# Antibody Variants Against a Helical Face of Ribonuclease VapC

An arginine projects from a helix of the ribonuclease VapC, offering a partner both a charged tip and a long aliphatic stem. Around it lies a mostly helical surface of aromatic, aliphatic and polar residues, which is the site addressed by the antibody Fv examined here. All structures and outcomes described below are computed predictions, and none comes from an experiment.

Target sequence: MFLLDTNVISELRRPDKAHRNVAAWASSIPAASFFISVISILEIELGARLIERKDTTQGAILRAWIDNHILARFEDRILAIDTAVAQRCAQLHVPNPRAERDALIAATAFVHGLTIVTRNVGDFEPIGVPLLNPWGDA

Starting design: VH: EVQLVQSGAEVKKPGASVKVSCKASGYISNFLAIHWVRQAPGQGLEWIGGIRPLTGSTVYRRKFQGRVTMTADTSTSTVYMELSSLRSEDTAVYYCARYGGELDLGVWGQGTLVTVSS VL: DVQVTQSPSSLSASVGDRVTITCRSSQSAYHPLLGNLLSWYLHKPGKAPQLLIYEASNRASGVPDRFSGSGSGTDFTLTISSLQPEDFATYYCMQSLVISITFGQGTKVEIK

Backbone model:
Amino acid sequence: MFLLDTNVISELRRPDKAHRNVAAWASSIPAASFFISVISILEIELGARLIERKDTTQGAILRAWIDNHILARFEDRILAIDTAVAQRCAQLHVPNPRAERDALIAATAFVHGLTIVTRNVGDFEPIGVPLLNPWGDA
Amino acid sequence: EVQLVQSGAEVKKPGASVKVSCKASGYISNFLAIHWVRQAPGQGLEWIGGIRPLTGSTVYRRKFQGRVTMTADTSTSTVYMELSSLRSEDTAVYYCARYGGELDLGVWGQGTLVTVSS
Amino acid sequence: DVQVTQSPSSLSASVGDRVTITCRSSQSAYHPLLGNLLSWYLHKPGKAPQLLIYEASNRASGVPDRFSGSGSGTDFTLTISSLQPEDFATYYCMQSLVISITFGQGTKVEIK
Repeated sequence: MFLLDTNVISELRRPDKAHRNVAAWASSIPAASFFISVISILEIELGARLIERKDTTQGAILRAWIDNHILARFEDRILAIDTAVAQRCAQLHVPNPRAERDALIAATAFVHGLTIVTRNVGDFEPIGVPLLNPWGDA
Repeated sequence: EVQLVQSGAEVKKPGASVKVSCKASGYISNFLAIHWVRQAPGQGLEWIGGIRPLTGSTVYRRKFQGRVTMTADTSTSTVYMELSSLRSEDTAVYYCARYGGELDLGVWGQGTLVTVSS
Repeated sequence: DVQVTQSPSSLSASVGDRVTITCRSSQSAYHPLLGNLLSWYLHKPGKAPQLLIYEASNRASGVPDRFSGSGSGTDFTLTISSLQPEDFATYYCMQSLVISITFGQGTKVEIK
């Protein structure tokens, strides 16, 4: 079971243009095994709103992706920040504070027993959560 | 449980507009899109477009771009589809349907017959 | 634009028959994050369409187990293992991966 970081979701929006290793990895896994954090919803929504200010046509494409596919298809596989996740996240900030969104994503993965899938393994490695980089780069 | 209830049948002249309503009852997620599908006599199902009620975001089939407008009133849990510049080939039953989750169009309104005749 | 083609356009069958309907999409309905976004609907005159199968092979709630779906990518099949009197209707597949949702032209299943 996998918790997809925002960069994986964004990479796979157009799988025909995605990095071949990421597309191949994702196609080898049943879609029901993919989970996403509500923090990734925040990040893709923020990205769409920023693009909408610059280019209304591209913004509408991203809006449709979020609304018609991500929100509609992941409905019960979008993981919220509940009390258990919040308490685990607080533990990760002691003794050393971490990037807030990464800590929330990592806490979500710990609570639900998930492997984080991300290009940015270095951002999570010190936390000790299970990691996978589907790009295959170091 | 969500039910979709549509407005009644309409008879219109060519060149006029029609506005069909679709009211959702029960508890629903505000992020689920409402889609519109029609069936003309002797024809198959044809998707017209969709609206996400919470955001007002719309997508229209290219064939209807410029003639269709979808709106939502979240205070009454109602969406509307307005089709302008009506032609005789727009005679059809118009359905609203809910699109969401792993279920595609799983909840349908009862249909609204729109007849365009001179 | 995506083209979705059903075969056959119509068929005649008797109660108890096994019926197979195929659906071909000109573009793949598969997405690595979403699965196969191909669904099947039953439609009778004067009634709203009814979802039978979603994501290629999952039966919607309340749909009898005589209905099954299979396939992936561009080629999909709906099977009715033992046709019942209430199953005489028009069946549609629908490809929903593309932004402009696309129905097949329909397959009318008639009593022999």

Numbering is sequential along each chain and follows no antibody scheme. Binder residues carry the prefix VH or VL, and residues without a prefix belong to the target.

In the starting design the arginine, R73, forms a salt bridge with VH D104, hydrogen-bonds to VH Y99 and VL S96, and rests against VL L34 and VL L37. CDR-L1 also covers a nonpolar patch comprising L12, P15, A26, F34 and W65. Each step modifies the best design so far, called the incumbent, and is judged against it.

## 1. VL E55->Y

The substitution VL E55->Y, in CDR-L2, is predicted to diminish binding. The glutamate has no stable target contact at this stage, so no lost interaction explains the result. The variant cannot be placed reliably on the target, perhaps because the ring is too bulky, and the starting design remains the incumbent.

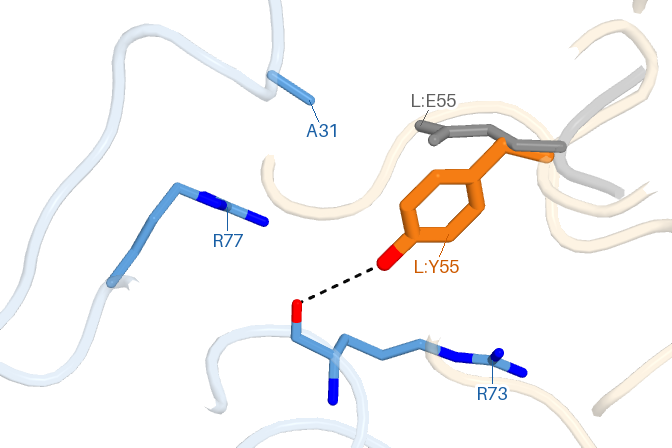
VL E55->Y near A31, R73 and R77, with the old side chain in gray, the new one in orange and target residues in blue. These views use one predicted model apiece and draw its polar contacts as dashes; some don't hold up in repeat predictions, and the text doesn't count them.

## 2. VH F31->Y + VL P32->N

Predicted binding also falls with VH F31->Y + VL P32->N, and the pair is dropped. In the incumbent, VH F31 of CDR-H1 grazes L71, while VL P32 of CDR-L1 lies against P15 and A26. A polar, more flexible asparagine plausibly suits that surface less well than proline, but the variant has no dependable pose and either substitution could be responsible.

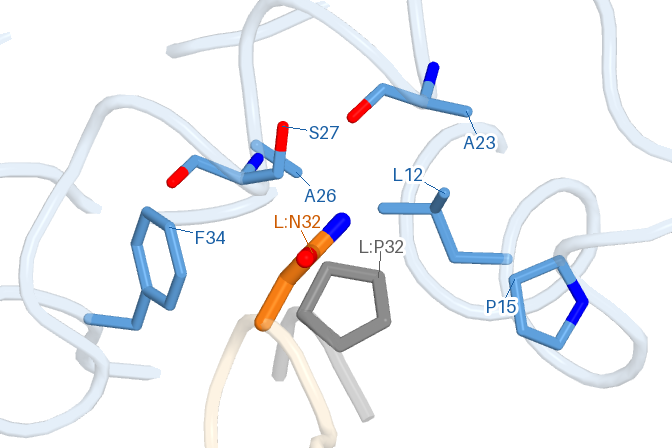
VL P32->N, overlaid on the earlier design's pose, near P15, A23, A26 and S27.

## 3. VL G35->L

Adding a side chain to CDR-L1 through VL G35->L is expected to diminish binding, so the glycine stays. It makes only marginal contact with A31, and the leucine variant's placement is uncertain. The loop may lack room here, or may need a backbone conformation that glycine adopts more easily.

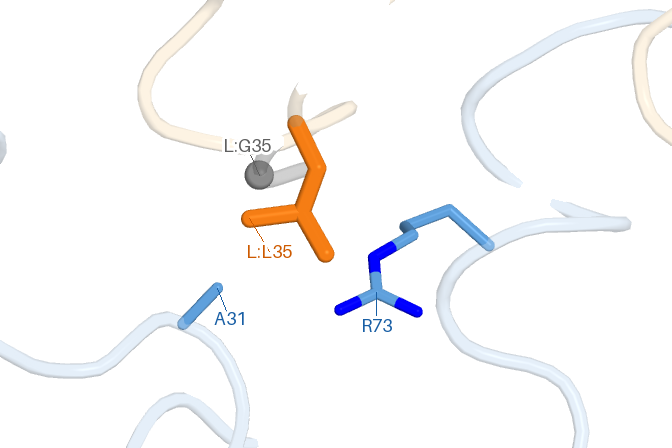
VL G35->L beside target residues A31 and R73.

## 4. VH Y99->A + VH E102->G

Together, the CDR-H3 substitutions VH Y99->A + VH E102->G are predicted to boost binding, and the variant becomes the incumbent. The tyrosine lies against A72 and R73 and hydrogen-bonds to the latter, whereas alanine only skims E75. VH E102 has no persistent contact, and the glycine replacing it just reaches R73.

The arginine also changes partners elsewhere. It loses its salt bridge to VH D104, its hydrogen bond to VL S96 and its packing with VL L37, but gains a salt bridge to VL E55 and a backbone hydrogen bond from VL L34. Smaller side chains in CDR-H3 may permit a more favorable arrangement around R73, although neither substitution can be credited alone.

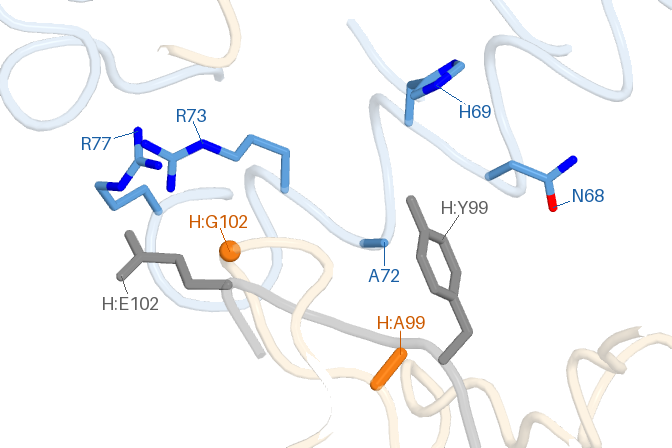
VH Y99->A + VH E102->G with N68, H69, A72, R73 and R77 of the target.

## 5. VH R98->P + VL Y30->H

A large loss of predicted binding follows VH R98->P + VL Y30->H, and neither is retained. In the incumbent, VH R98 at the base of CDR-H3 forms a salt bridge with E75, and VL Y30 in CDR-L1 hydrogen-bonds to S27. Proline cannot supply that charge and may distort the loop. With no reliable pose for the variant, the histidine's share of the loss is unknown.

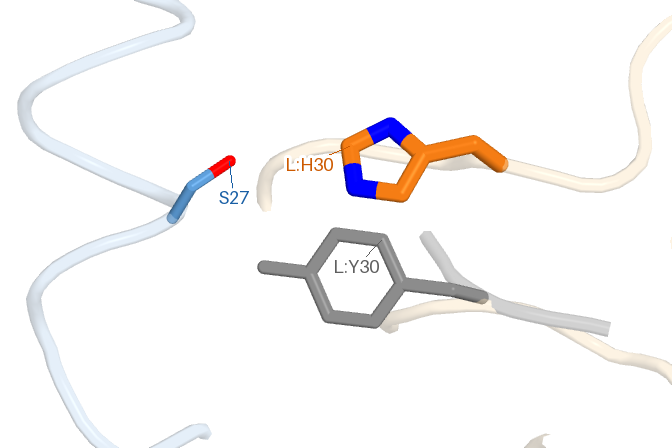
VL Y30->H next to target residue S27.

## 6. VL L97->T

On its own, VL L97->T in CDR-L3 is predicted to diminish binding sharply, leaving the incumbent in place. The leucine hydrogen-bonds to H69 through its backbone, which threonine could in principle do too, yet no convincing complex emerges. The contact does not explain the loss, though a side chain branched so close to the backbone might reshape the loop.

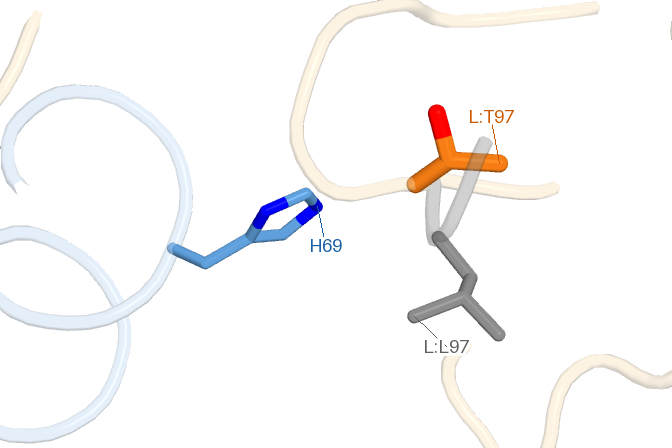
VL L97->T near H69, with the variant superimposed on the earlier design's pose.

## 7. VL Y30->H + VL I99->D

Combining VL Y30->H + VL I99->D greatly diminishes modelled binding, and the variant is set aside. Its position on the target is unresolved. The shorter histidine may miss the tyrosine's hydrogen bond to S27, while aspartate introduces a charge where VL I99 of CDR-L3 brushes N68 and H69. Histidine now appears in two unfavorable pairs, which is suggestive but does not isolate its effect.

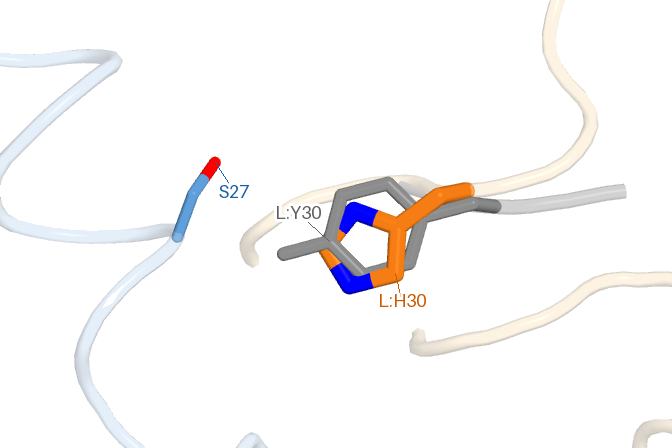
The substitution VL Y30->H and the target's S27.

## 8. VH S29->P + VH G102->A

The pair VH S29->P + VH G102->A is predicted to boost binding and is carried forward. Local contacts hardly change: VH position 29, in CDR-H1, still skims E75, and VH position 102 still skims R73. Elsewhere, VL I99 settles against N68 and H69, and VL Y30 loses its hydrogen bond to S27. Both substitutions restrict backbone freedom, so steadier loops are a possible explanation.

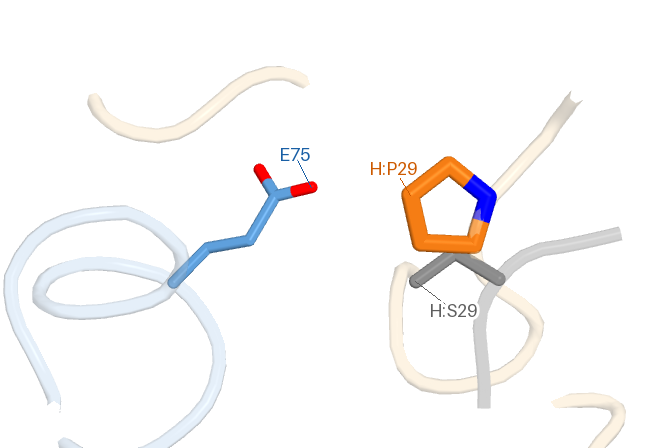
VH S29->P beside target residue E75.

## 9. VL P32->Y + VL I99->T

With VL P32->Y + VL I99->T, computed binding drops steeply and the incumbent stands. Both substitutions alter packing residues, the proline against P15 and A26 and the isoleucine against N68 and H69. Tyrosine may be too large for the first site, or threonine too small and polar for the second, but there is no trustworthy pose to decide between them.

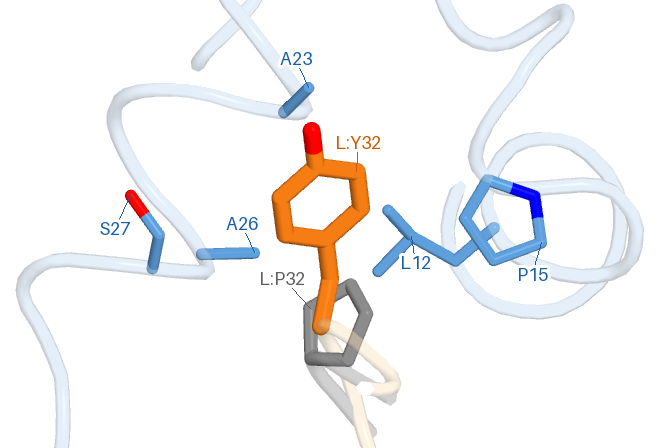
VL P32->Y among L12, P15, A23, A26 and S27 of the target.

## 10. VH A99->L

The single substitution VH A99->L is predicted to boost binding greatly, giving a new incumbent. The alanine by now has no lasting target contact, and leucine itself only lightly meets A72 and E75. Around it, VH F31 gains packing with I78 and VH L103 with R73, while VH L32 loses its packing with E75 and VL I99 with H69. The benefit therefore seems largely indirect: leucine may support CDR-H3 better than alanine does, without the bulk of the original tyrosine.

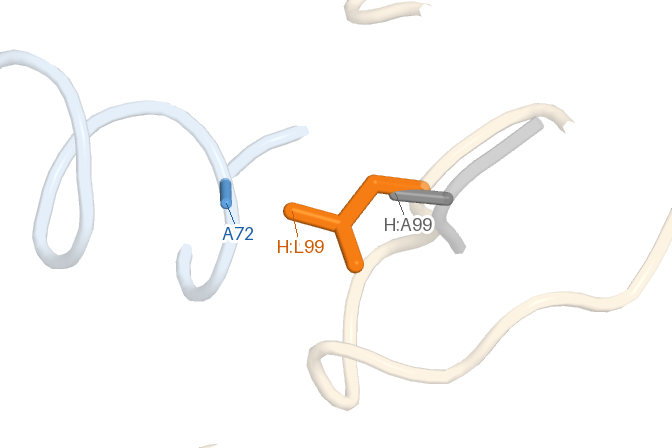
VH A99->L next to target residue A72.

## 11. VH L99->E + VL E55->Q

Binding is expected to diminish severely with VH L99->E + VL E55->Q, and both are discarded. Glutamate brings a negative charge to a position near the acidic E75, while neutral glutamine cannot preserve the salt bridge from VL E55 to R73. Either electrostatic change could account for the result, and the variant finds no well-defined pose.

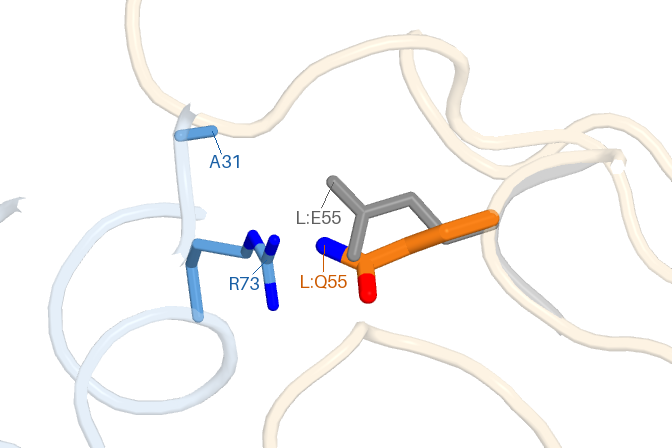
VL E55->Q near A31 and R73, with the variant placed on the earlier design's pose.

## 12. VL L33->Y + VL I99->S

The variant VL L33->Y + VL I99->S has far weaker predicted binding than the incumbent and is not adopted. VL L33 nestles against L12, F34 and W65, where a larger ring bearing a hydroxyl is probably hard to accommodate. VL I99 has only a glancing contact with N68, but serine may still contribute to the loss. The new contacts cannot be assigned with confidence.

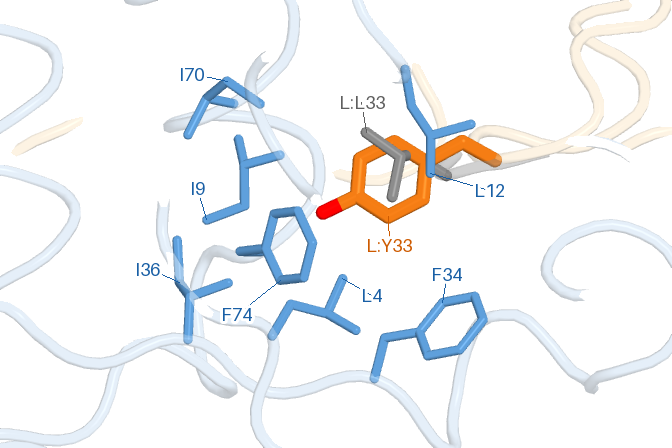
VL L33->Y with target residues including L4, I9, L12, F34 and F74.

## 13. VH F31->W + VL Y30->M

Predicted binding is essentially unchanged by VH F31->W + VL Y30->M, so the incumbent is kept. Tryptophan gives up the phenylalanine's packing with L71 and I78. Of the tyrosine's faint contacts with A26 and S27, methionine keeps only the latter. VL H31 loses a hydrogen bond to the R13 backbone, but new packing joins VL H31 to L12, VL L33 to F74 and VH L32 to E75. These gains and losses may roughly cancel.

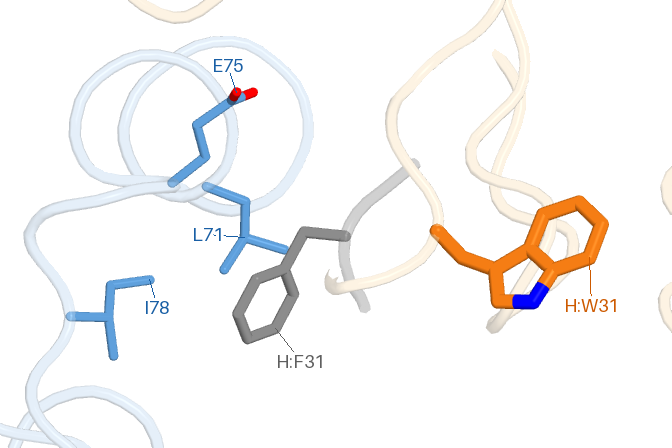
VH F31->W near target residues L71, E75 and I78.

## 14. VL L97->G

Removing a side chain through VL L97->G is predicted to diminish binding markedly, and the leucine is retained. The backbone hydrogen bond to H69 survives, and neighboring VL V98 gains packing with A64 and W65 and a backbone hydrogen bond to N68. However, VL H31 and VL L33 both lose their packing with W65, and VL H31 loses its bond to the R13 backbone. Taken with the threonine result, this suggests that leucine helps position CDR-L3 relative to CDR-L1.

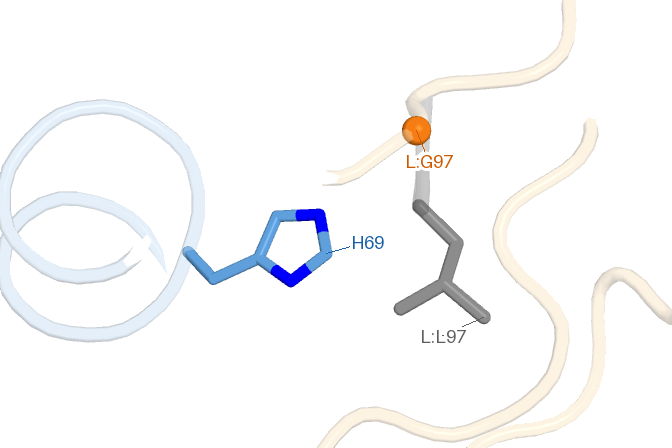
VL L97->G near H69, with the old binder superimposed on the new pose.

## The best design and the preferences of the site

The best design is that of step 10, which differs from the start by VH S29->P + VH Y99->L + VH E102->A. Its predicted binding is far stronger than that of the starting design, and its interface is modelled with confidence.

Final design: VH: EVQLVQSGAEVKKPGASVKVSCKASGYIPNFLAIHWVRQAPGQGLEWIGGIRPLTGSTVYRRKFQGRVTMTADTSTSTVYMELSSLRSEDTAVYYCARLGGALDLGVWGQGTLVTVSS VL: DVQVTQSPSSLSASVGDRVTITCRSSQSAYHPLLGNLLSWYLHKPGKAPQLLIYEASNRASGVPDRFSGSGSGTDFTLTISSLQPEDFATYYCMQSLVISITFGQGTKVEIK

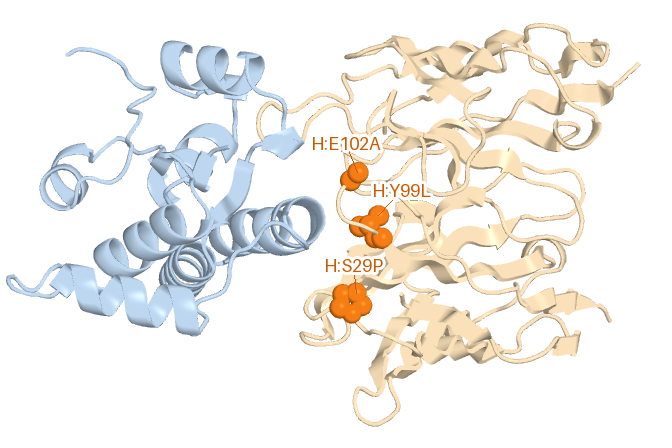
The final complex, with the target in pale blue, the binder in pale orange and side chains that differ from the start as orange spheres.

The predictions favor a binder that covers the nonpolar patch with CDR-L1. VL H31 lies against P15 and W65 while hydrogen-bonding to the backbones of L12 and R13, and the compact, nonpolar VL P32 and VL L33 fill the adjoining surface. R73 is best served by an acid at VL position 55, leucines at VL position 34 and VH position 103, and backbone hydrogen bonds from VL L34 and VH G101. Nearby, VH R98 supplies a positive charge for E75, VH R52 and VH S57 hydrogen-bond to D67, and VH F31 covers L71 and I78.

Side chains with little direct contact matter too. The predictions favor leucine at VH position 99 and VL position 97, glycine at VL position 35, and the combination of VH P29 with VH A102. They tolerate VH W31 together with VL M30. On the less certain evidence of paired substitutions, they advise against removing the salt-bridge charges, placing bulky or polar residues at VL positions 32 and 33, making VL position 99 polar, or putting an acid at VH position 99 beside the target's E75.